# Shaping a nanobody against a streptococcal DUF3862 protein

The target is a DUF3862 domain-containing protein from Streptococcus. The site is a mostly helical surface where hydrophobic side chains lie among charged and polar ones.

Target sequence: MKSKKLYYVTALVLASLSLAACSNTNNQTKTTTTSSSTNQIQAKNQDVRLSFNKVTTGTAANNFQGGSTLEQLVALFGQPTTHEQRQAGDATVEAYTWQIDAVSIEAQLYNNSTIAKSISNFSFIRDAKTSLADYQKLKVGQTTYSQAVQLLGEPDVMSHAVSSDAEQGQAIWTSGLKGESGTQIQLTFTNSVLATENQVGLTN

Starting nanobody: EVQLVESGGGLVQTGDSLRLSCAASGSDLSDSPMAWFRQAPGKQRELVARVFGANSTIYADFAKVRFTISRDTAKQTVYLQMSSLRPEDTAVYYCAVFFDPGLYWGQGTQVTVSS

Here is the predicted structure of the unmutated complex.
């Protein structure tokens, strides 16, 4: 058995996501007019954020294969801005970043398969429809990431990583929320199931 | 099955323009990024441009001034308009589409730019 222990690089990926979520509330691509039904204005680089959803990560069961390859990531985001090798437990991974205006994307690849992805410094422009009542439907230990997205909408930023021990994720909402400026939701997931939940400022 | 057919390559002179086309079939690809890559002799395949949706584009640095990618979503066709061609643009140009589980490739079309 040639299984390698791929220890998790969670701190670096999650730290990047946390920093990005706090750094900018101004998804301010000129929403001075508040017409929401027929003339919706999209956030700058929303297409990059949506392309990020097409990035897949490998699975520990498949020796971390099946994740997006570098060539696939290049088709989504263009040439990487940076590239470096990092140690992840017993294995070396290739870490790539893309800086597209303010939006930052990172992917870490093992044997040309994505095992960690993150996106930061993005917020959607959307009506404040997600309420405290919606948040309260979350069930730690039961709600899946997909179900959280159905309840709350797409997170503005998120990360996901696979290690020998578990899959871990973080997702943060800073837009589309009922509440005053600074309102947000922060969720973490282990093996795609809600592990922790936190919110600030949500109202009904 | 997704299939991609490139056309429009050929031999041209320095300074000429060419328009490449890539017709996609086999599935609904409206929600799939599409791209042009190129491979010059002895070099690795490199991105030229990609388009998502109708008009969300990313270009390689060498392409962003002289090349334009566009898409006709109704025809499931992506285009590459190349202007001010140079000998270093000589390559096989490949169309690609990002469709689960990955990239699908055309067979390529040769572009040769003579001085």
């Amino acid at each position: 058995m040639k299984s390698k222990k791929l220890y998790y690089v969670t701190a670096l990926v999650l730290a990047s996501l946390s920093l990005a979520a706090c750094s900018n509330t101004n998804n301010q691509t000129k929403t001075t007019t508040t017409s929401s039904s027929t003339n919706q204005i999209q956030a700058k680089n929303q297409d990059v954020r949506l392309s990020f959803n097409k990035v897949t990560t490998g699975t520990a069961a498949n020796n971390f294969q099946g994740g997006s390859t570098l060539e696939q990531l290049v088709a989504l985001f263009g040439q990487p801005t940076t590239h470096e090798q990092r140690q992840a437990g017993d294995a070396t991974v290739e870490a790539y970043t893309w800086q597209i205006d303010a939006v930052s994307i990172e992917a870490q690849l093992y044997n040309n398969s994505t095992i960690a992805k993150s996106i930061s410094n993005f917020s959607f422009i959307r009506d404040a429809k997600t309420s405290l009542a919606d948040y309260q439907k979350l069930k730690v230990g039961q709600t899946t990431y997909s179900q959280a997205v159905q309840l709350l909408g797409e997170p503005d930023v998120m990360s996901h990583a696979v290690s020998s021990d578990a899959e871990q994720g973080q997702a943060i909402w800073t837009s589309g929320l009922k509440g005053e400026s600074g309102t947000q939701i922060q969720l973490t997931f282990t093996n795609s199931v809600l592990a922790t939940e936190n919110q600030v400022g949500l109202t009904n | 099955e997704v299939q991609l057919v490139e056309s429009g390559g050929g031999l041209v002179q320095t300074g000429d323009s060419l328009r490449l086309s890539c017709a996609a079939s086999g599935s609904d690809l409206s929600d799939s990024p599409m791209a042009w890559f190129r491979q010059a002799p002895g070099k690795q395949r490199e991105l030229v441009a990609r388009v998502f949706g109708a008009n969300s584009t990313i270009y390689a640095d060498f392409a962003k001034v002289r090349f334009t990618i566009s898409r006709d979503t109704a025809k499931q066709t992506v285009y590459l308009q190349m202007s001010s061609l140079r000998p270093e643009d000589t390559a096989v140009y490949y169309c690609a589409v990002f469709f689960d589980p990955g990239l699908y490739w055309g067979q390529g079309t040769q572009v040769t730019v003579s001085s």

Residues are numbered sequentially along each chain, not by an antibody scheme. The nanobody's binding loops, CDR1 to CDR3, and several framework residues meet two stretches of the target, Asp47 to Lys54 and Glu71 to Gly78. Every structure and effect on binding here comes from a structure prediction model's assessment of the interface, not from measurement.

Each design is made from and compared with the working design, the best so far, which at first is the starting nanobody.

## Design 1: Positions 31, 58 and 103

Three binder mutations come together: aspartate 31 to glutamate in CDR1, isoleucine 58 to alanine in CDR2 and leucine 103 to proline in CDR3. Asp31 makes a backbone hydrogen bond to target Lys54, Ile58 rests against target Phe77, and Leu103 covers target Glu71, Gln72 and Ala75.

The combination is predicted to diminish binding greatly. No reliable pose emerges, and the loss cannot be assigned to any one mutation.

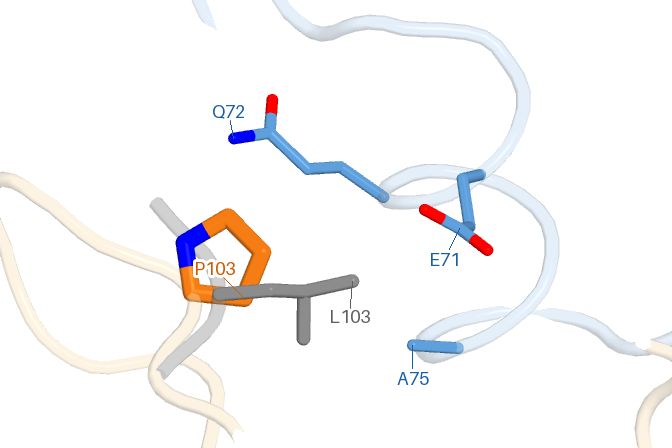
Leucine 103 (gray) to proline (orange), laid onto the earlier pose, with target Glu71, Gln72 and Ala75 (blue). The close-ups each come from a single predicted structure, whose polar contacts are dashed; the text goes by what most predictions agree on, which may be fewer bonds.

## Design 2: Position 31

The mutation is aspartate 31 to leucine, at the CDR1 residue whose backbone bonds to target Lys54.

It is computed to be highly unfavorable, and the binder cannot be placed with confidence. Leucine retains the backbone atoms, so the missing negative charge near the lysine may be what matters.

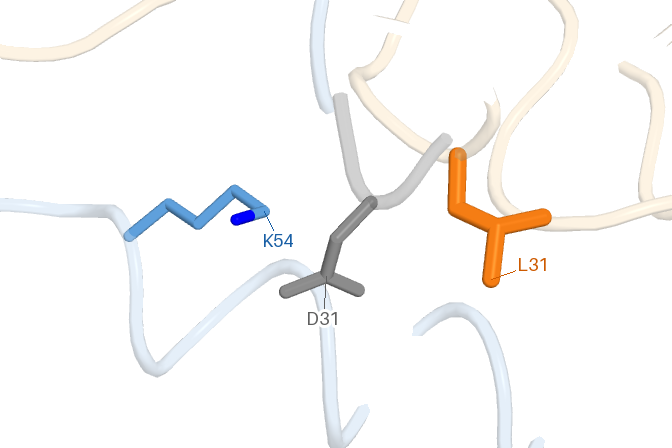
Aspartate 31 to leucine, laid onto the earlier pose, with target Lys54.

## Design 3: Positions 33, 98 and 103

This design changes proline 33 to tyrosine, phenylalanine 98 to glutamate and leucine 103 to arginine. Pro33 in CDR1 and Phe98 in CDR3 both contact target Lys54 and Leu76. Phe98 also meets target Gln72, as does Leu103.

The result is expected to be a much weaker binder and has no dependable pose. Crowding at position 33 or charges replacing hydrophobic contacts could be responsible.

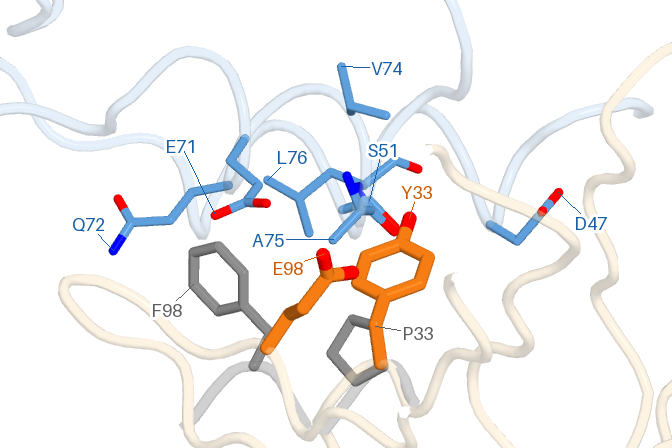
Proline 33 to tyrosine and phenylalanine 98 to glutamate, laid onto the earlier pose, with target residues including Gln72 and Leu76.

## Design 4: Position 101

In CDR3, proline 101 to serine alters a residue that only grazes target Gln72.

The mutation is predicted to boost binding, and this becomes the working design. Ser101 brushes target Thr56 and Gln72, while binder Arg50 loses its hydrogen bond to target Ser51. These contacts do not explain the gain, though removing proline may let the loop relax.

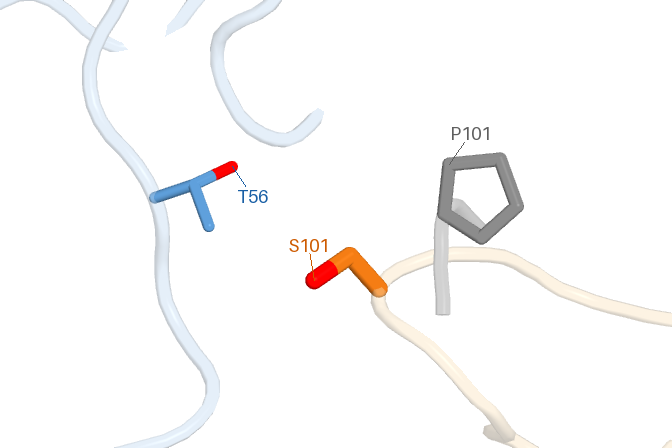
Proline 101 to serine, with target Thr56.

## Design 5: Positions 50, 52 and 101

The mutations are arginine 50 to valine and phenylalanine 52 to histidine in CDR2, with serine 101 to leucine. Arg50 hydrogen-bonds to the backbone of target Leu76, Phe52 lies against target Asp47 and Lys54, and Ser101 makes only light contact.

Together they are computed to be favorable, and all three enter the working design. His52 contacts target Asp47, Val48 and Leu76 and hydrogen-bonds to Ser51 and the Leu76 backbone. Val50 skims target Ala75 and Leu76. Leu101 meets target Lys54 and Thr56, with a backbone hydrogen bond to Gln72. Binder Asp31 loses a salt bridge to target Lys54, and binder Phe37 loses contact with target Glu71.

Histidine plausibly combines a ring's packing with the hydrogen bonding arginine supplied, but this design alone cannot apportion credit.

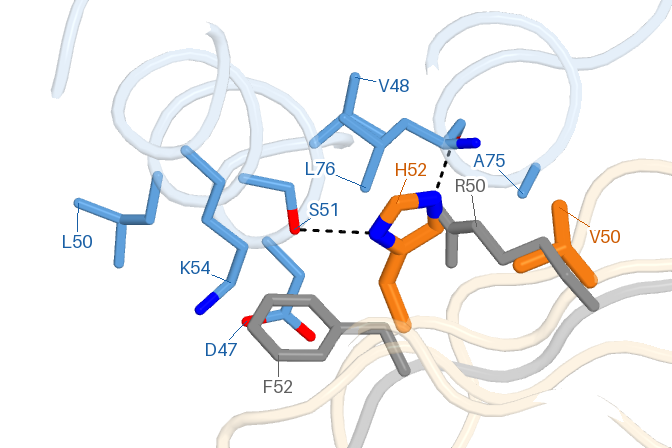
Phenylalanine 52 to histidine and arginine 50 to valine, with target residues including Asp47, Ser51, Ala75 and Leu76.

## Design 6: Positions 33, 56 and 58

Proline 33 to serine accompanies serine 56 to arginine and isoleucine 58 to valine. Pro33 sits against target Lys54 and Leu76, Ser56 in CDR2 hydrogen-bonds to target Asp47, and Ile58 touches target Phe77.

Binding is predicted to diminish sharply. With no trustworthy pose, the cause remains unresolved.

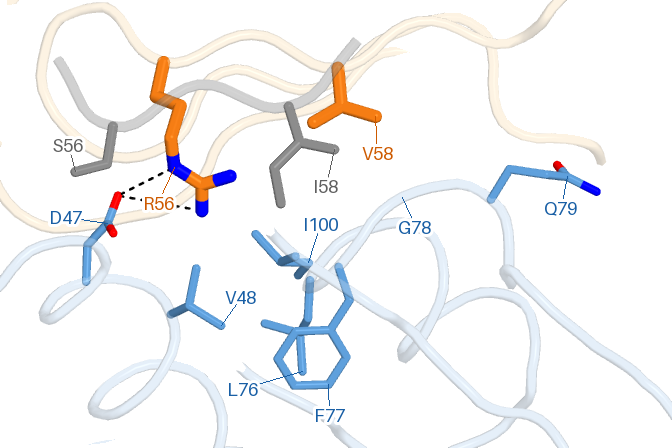
Isoleucine 58 to valine and serine 56 to arginine, with target residues including Asp47, Phe77 and Ile100.

## Design 7: Positions 56, 58 and 98

Here the mutations are serine 56 to threonine, isoleucine 58 to leucine and phenylalanine 98 to leucine. Ser56 bonds to target Asp47, Ile58 meets target Phe77, and Phe98 spans target Lys54, Gln72 and Leu76.

This is expected to be a weaker binder. Leu58 keeps target Phe77 and adds Ile100, but Thr56 lacks the hydrogen bond, Leu98 no longer reaches target Lys54, and binder Leu103 loses target Ala75. Similar chemistry apparently does not ensure a similar fit.

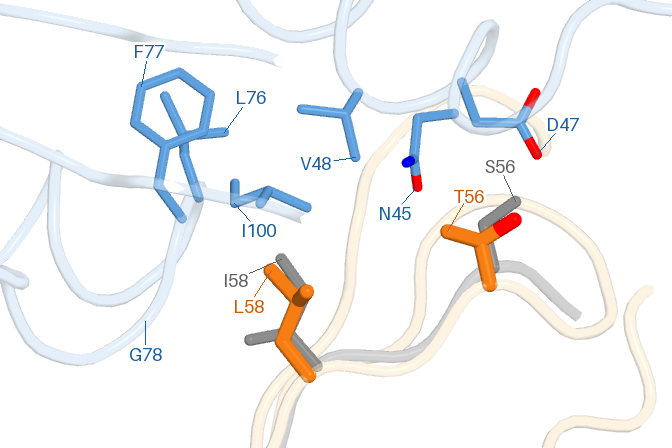
Isoleucine 58 to leucine and serine 56 to threonine, with target residues including Asp47, Phe77 and Ile100.

## Design 8: Position 33

Proline 33 to valine replaces the CDR1 ring that lies against target Lys54 and Leu76.

The mutation is computed to be strongly unfavorable, leaving no reliable pose. Valine is hydrophobic and similar in size, so proline's shape or backbone restraint probably matters.

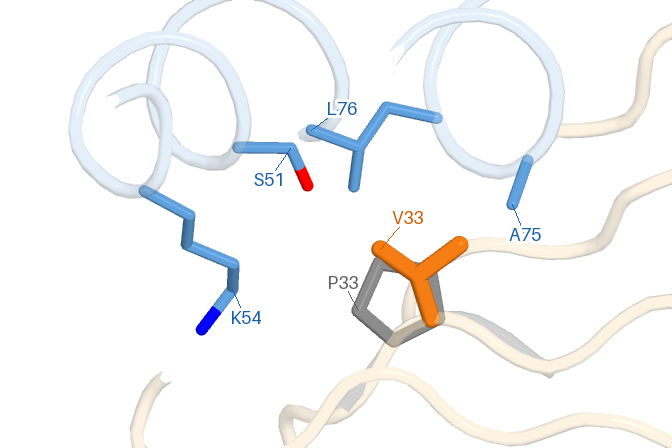
Proline 33 to valine, laid onto the earlier pose, with target Ser51, Lys54, Ala75 and Leu76.

## Design 9: Position 54

In the binder's CDR2, alanine 54 to serine changes a residue in faint contact with target Asp47.

Predicted binding is essentially unchanged, and the mutation is not kept. Ser54 hydrogen-bonds to Asp47, and binder Phe37 and Val50 gain packing. However, binder His52 loses its bond to target Ser51 and its packing against Leu76, and Ser56 no longer nestles against Asp47. The gains and losses may cancel.

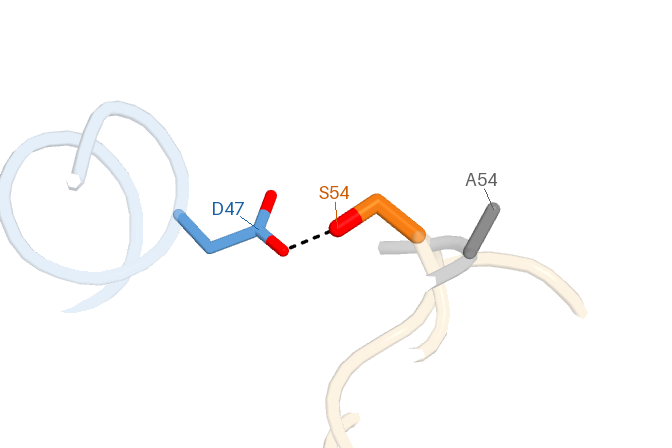
Alanine 54 to serine, with target Asp47.

## Design 10: Position 98

Phenylalanine 98 to histidine exchanges the CDR3 ring covering target Lys54, Gln72 and Leu76.

A far weaker binder is expected. The pose changes, with His98 touching target Thr59 and hydrogen-bonding to target Glu167 and the backbone of target Thr57. A smaller, more polar ring may fail to hold the original site around Leu76.

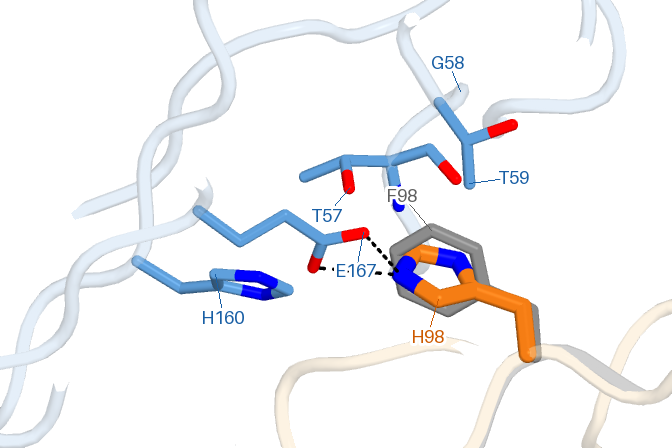
Phenylalanine 98 to histidine, with the old binder laid onto the new pose and target residues including Thr57, Thr59 and Glu167.

## Design 11: Positions 54, 98 and 102

This design combines alanine 54 to glycine, phenylalanine 98 to glutamine and glycine 102 to methionine. Ala54 and Gly102 graze target Asp47 and Gln72 respectively, while Phe98 covers target Lys54, Gln72 and Leu76.

The set is predicted to diminish binding severely, and the pose is uncertain. Losing phenylalanine is a plausible cause, though the other mutations may contribute.

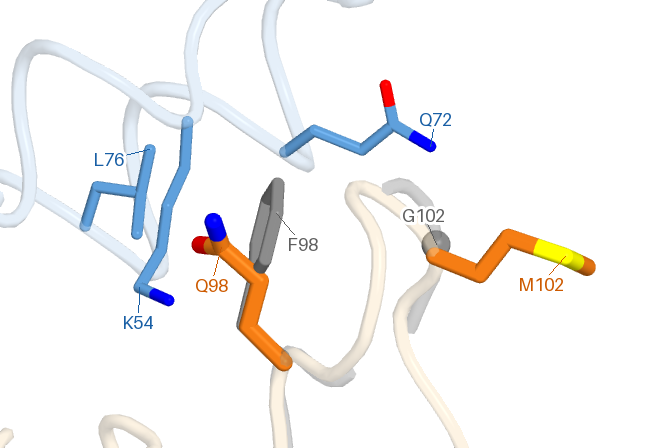
Phenylalanine 98 to glutamine and glycine 102 to methionine, laid onto the earlier pose, with target Lys54, Gln72 and Leu76.

## Design 12: Position 50

Valine 50 to alanine shortens a CDR2 side chain that lightly touches target Ala75 and Leu76.

This is computed to be very unfavorable. Ala50 brushes only Ala75. Binder Pro33 loses target Leu76, and His52 loses target Asp47 while gaining a hydrogen bond to the Ala75 backbone. Valine may support its neighbors despite making little direct contact.

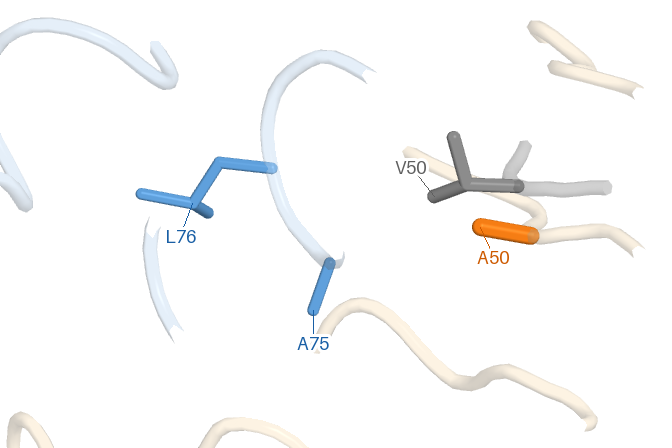
Valine 50 to alanine, with target Ala75 and Leu76.

## Design 13: Position 58

Isoleucine 58 to phenylalanine enlarges the CDR2 residue resting on target Phe77.

The design is expected to be a much weaker binder. Phe58 meets target Val48 and Ile100 instead, and Ser56 loses packing against target Asp47, although binder Phe37 and Val50 gain contacts. The ring probably cannot fit where isoleucine sits.

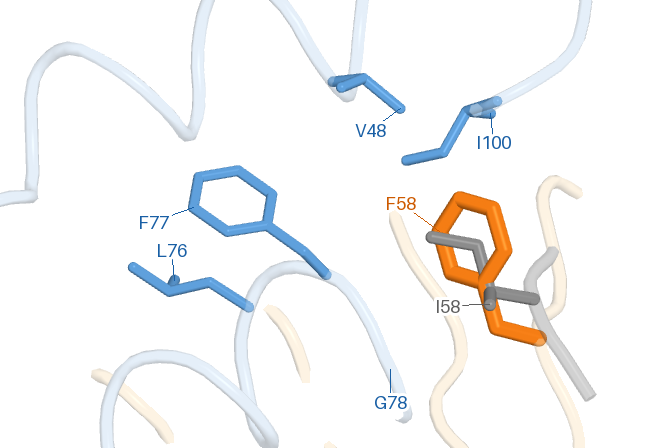
Isoleucine 58 to phenylalanine, with target residues including Val48, Phe77 and Ile100.

## Design 14: Position 56

Serine 56 to arginine now appears alone, replacing the residue that touches and hydrogen-bonds to target Asp47.

It is predicted to diminish binding greatly. Arg56 forms a salt bridge with Asp47 and a hydrogen bond to target Asn45, but binder Pro33 loses target Lys54 and Leu76, and His52 loses Asp47. Accommodating the long side chain seems to cost more than the charge pairing returns.

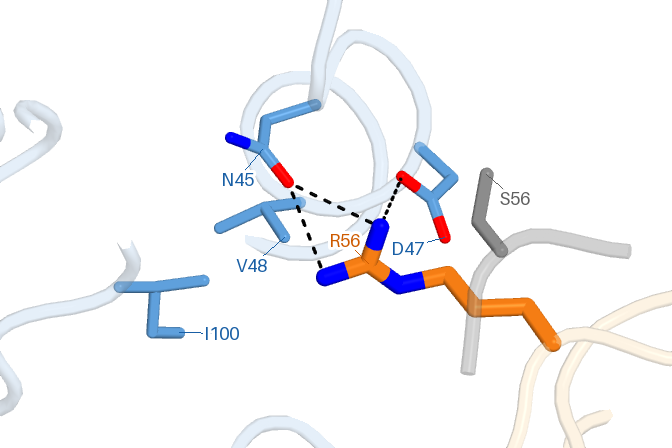
Serine 56 to arginine, with target Asn45, Asp47, Val48 and Ile100.

## Design 15: Position 56

Serine 56 to tyrosine puts an aromatic side chain in place of the same partner of target Asp47.

The computed effect is unfavorable. Tyr56 lies against target Lys44 and Val48 without bonding to Asp47, which binder His52 also stops touching. Tyrosine's hydroxyl probably extends too far to stand in for serine's.

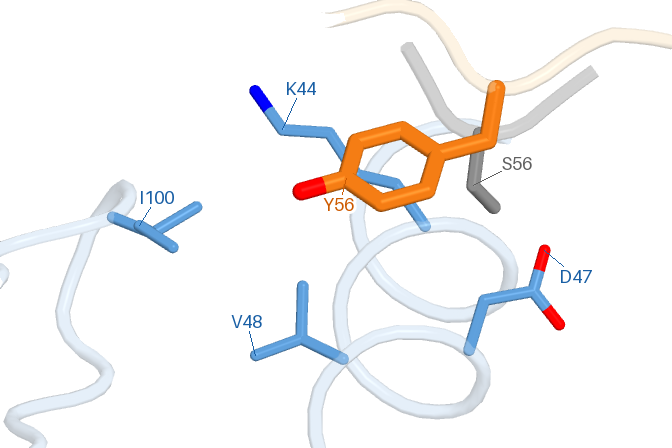
Serine 56 to tyrosine, with target Lys44, Asp47, Val48 and Ile100.

## Design 16: Position 103

Leucine 103 to threonine alters the CDR3 residue lying across target Glu71, Gln72 and Ala75.

A much weaker binder is expected, and no dependable pose is found. The shorter, more polar threonine probably cannot cover this face of the helix.

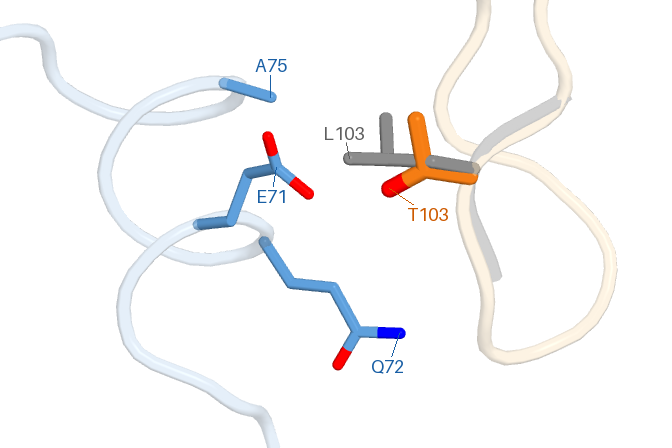
Leucine 103 to threonine, laid onto the earlier pose, with target Glu71, Gln72 and Ala75.

## Design 17: Position 33

Proline 33 to tryptophan introduces a large aromatic group where proline meets target Lys54 and Leu76.

Binding is predicted to diminish steeply, with no convincing pose. Bulk may contribute, but valine's result suggests that losing proline is itself costly.

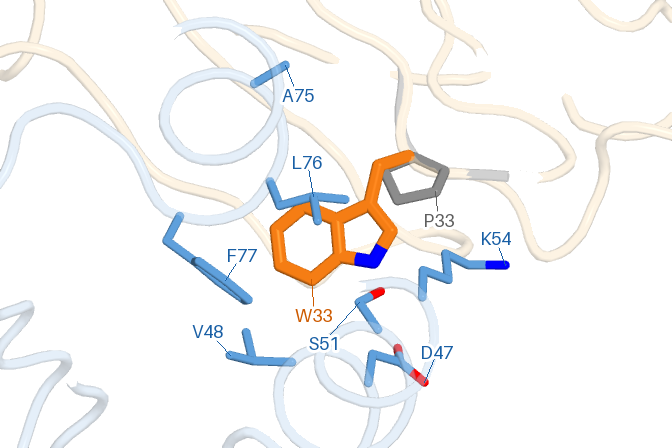
Proline 33 to tryptophan, laid onto the earlier pose, with target residues including Ser51, Lys54 and Leu76.

## Design 18: Position 101

Leucine 101 to serine restores an earlier CDR3 residue. Leu101 contacts target Lys54 and Thr56 and makes a backbone hydrogen bond to Gln72.

The mutation is predicted to boost binding and joins the working design. Ser101 only grazes Thr56 and Gln72, so its contacts do not explain the gain. A small polar residue may suit this loop better than leucine or proline. Since this design differs from design 4 only by Val50 and His52, that pair is also computed to be favorable.

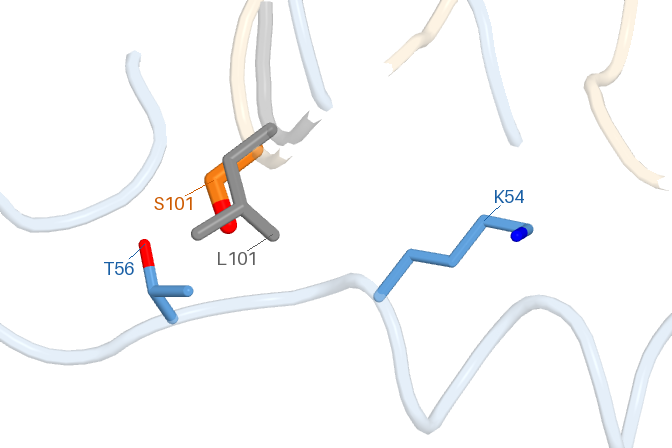
Leucine 101 to serine, with target Lys54 and Thr56.

## The final design

Design 18 is the best overall and is expected to be a far stronger binder than the start. It carries arginine 50 to valine, phenylalanine 52 to histidine and proline 101 to serine, and its interface is predicted with confidence.

Final sequence: EVQLVESGGGLVQTGDSLRLSCAASGSDLSDSPMAWFRQAPGKQRELVAVVHGANSTIYADFAKVRFTISRDTAKQTVYLQMSSLRPEDTAVYYCAVFFDSGLYWGQGTQVTVSS

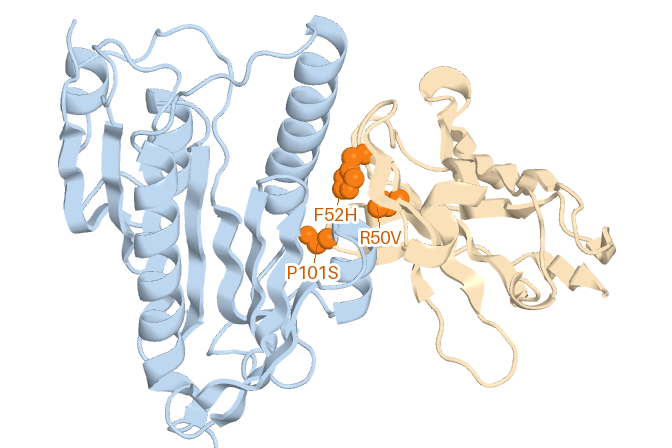
The final complex, with the target pale blue, the binder pale orange and side chains that differ from the start as orange spheres.

## What this target wants from a binder

The predictions favor close hydrophobic packing around target Ala75, Leu76 and Phe77. Binder Pro33 and Phe98 share target Leu76 and Lys54, Val50 and Leu103 cover Ala75, and Ile58 meets Phe77 and Ile100. The binder's framework adds Phe37, Leu47, Trp105 and a salt bridge from Arg45 to target Glu71, although no mutation tests these.

At the polar contacts, the predictions favor compact partners: histidine at binder position 52 for target Ser51 and the Leu76 backbone, serine at 56 for target Asp47, and aspartate at 31 near target Lys54. Serine is also preferred at 101, despite its slight contact.

The predictions argue against replacing Pro33 or Phe98, shrinking Val50, making position 103 polar, or adding bulk at 56 or 58. They favor preserving this shared fit over gaining a hydrogen bond or salt bridge that disturbs it.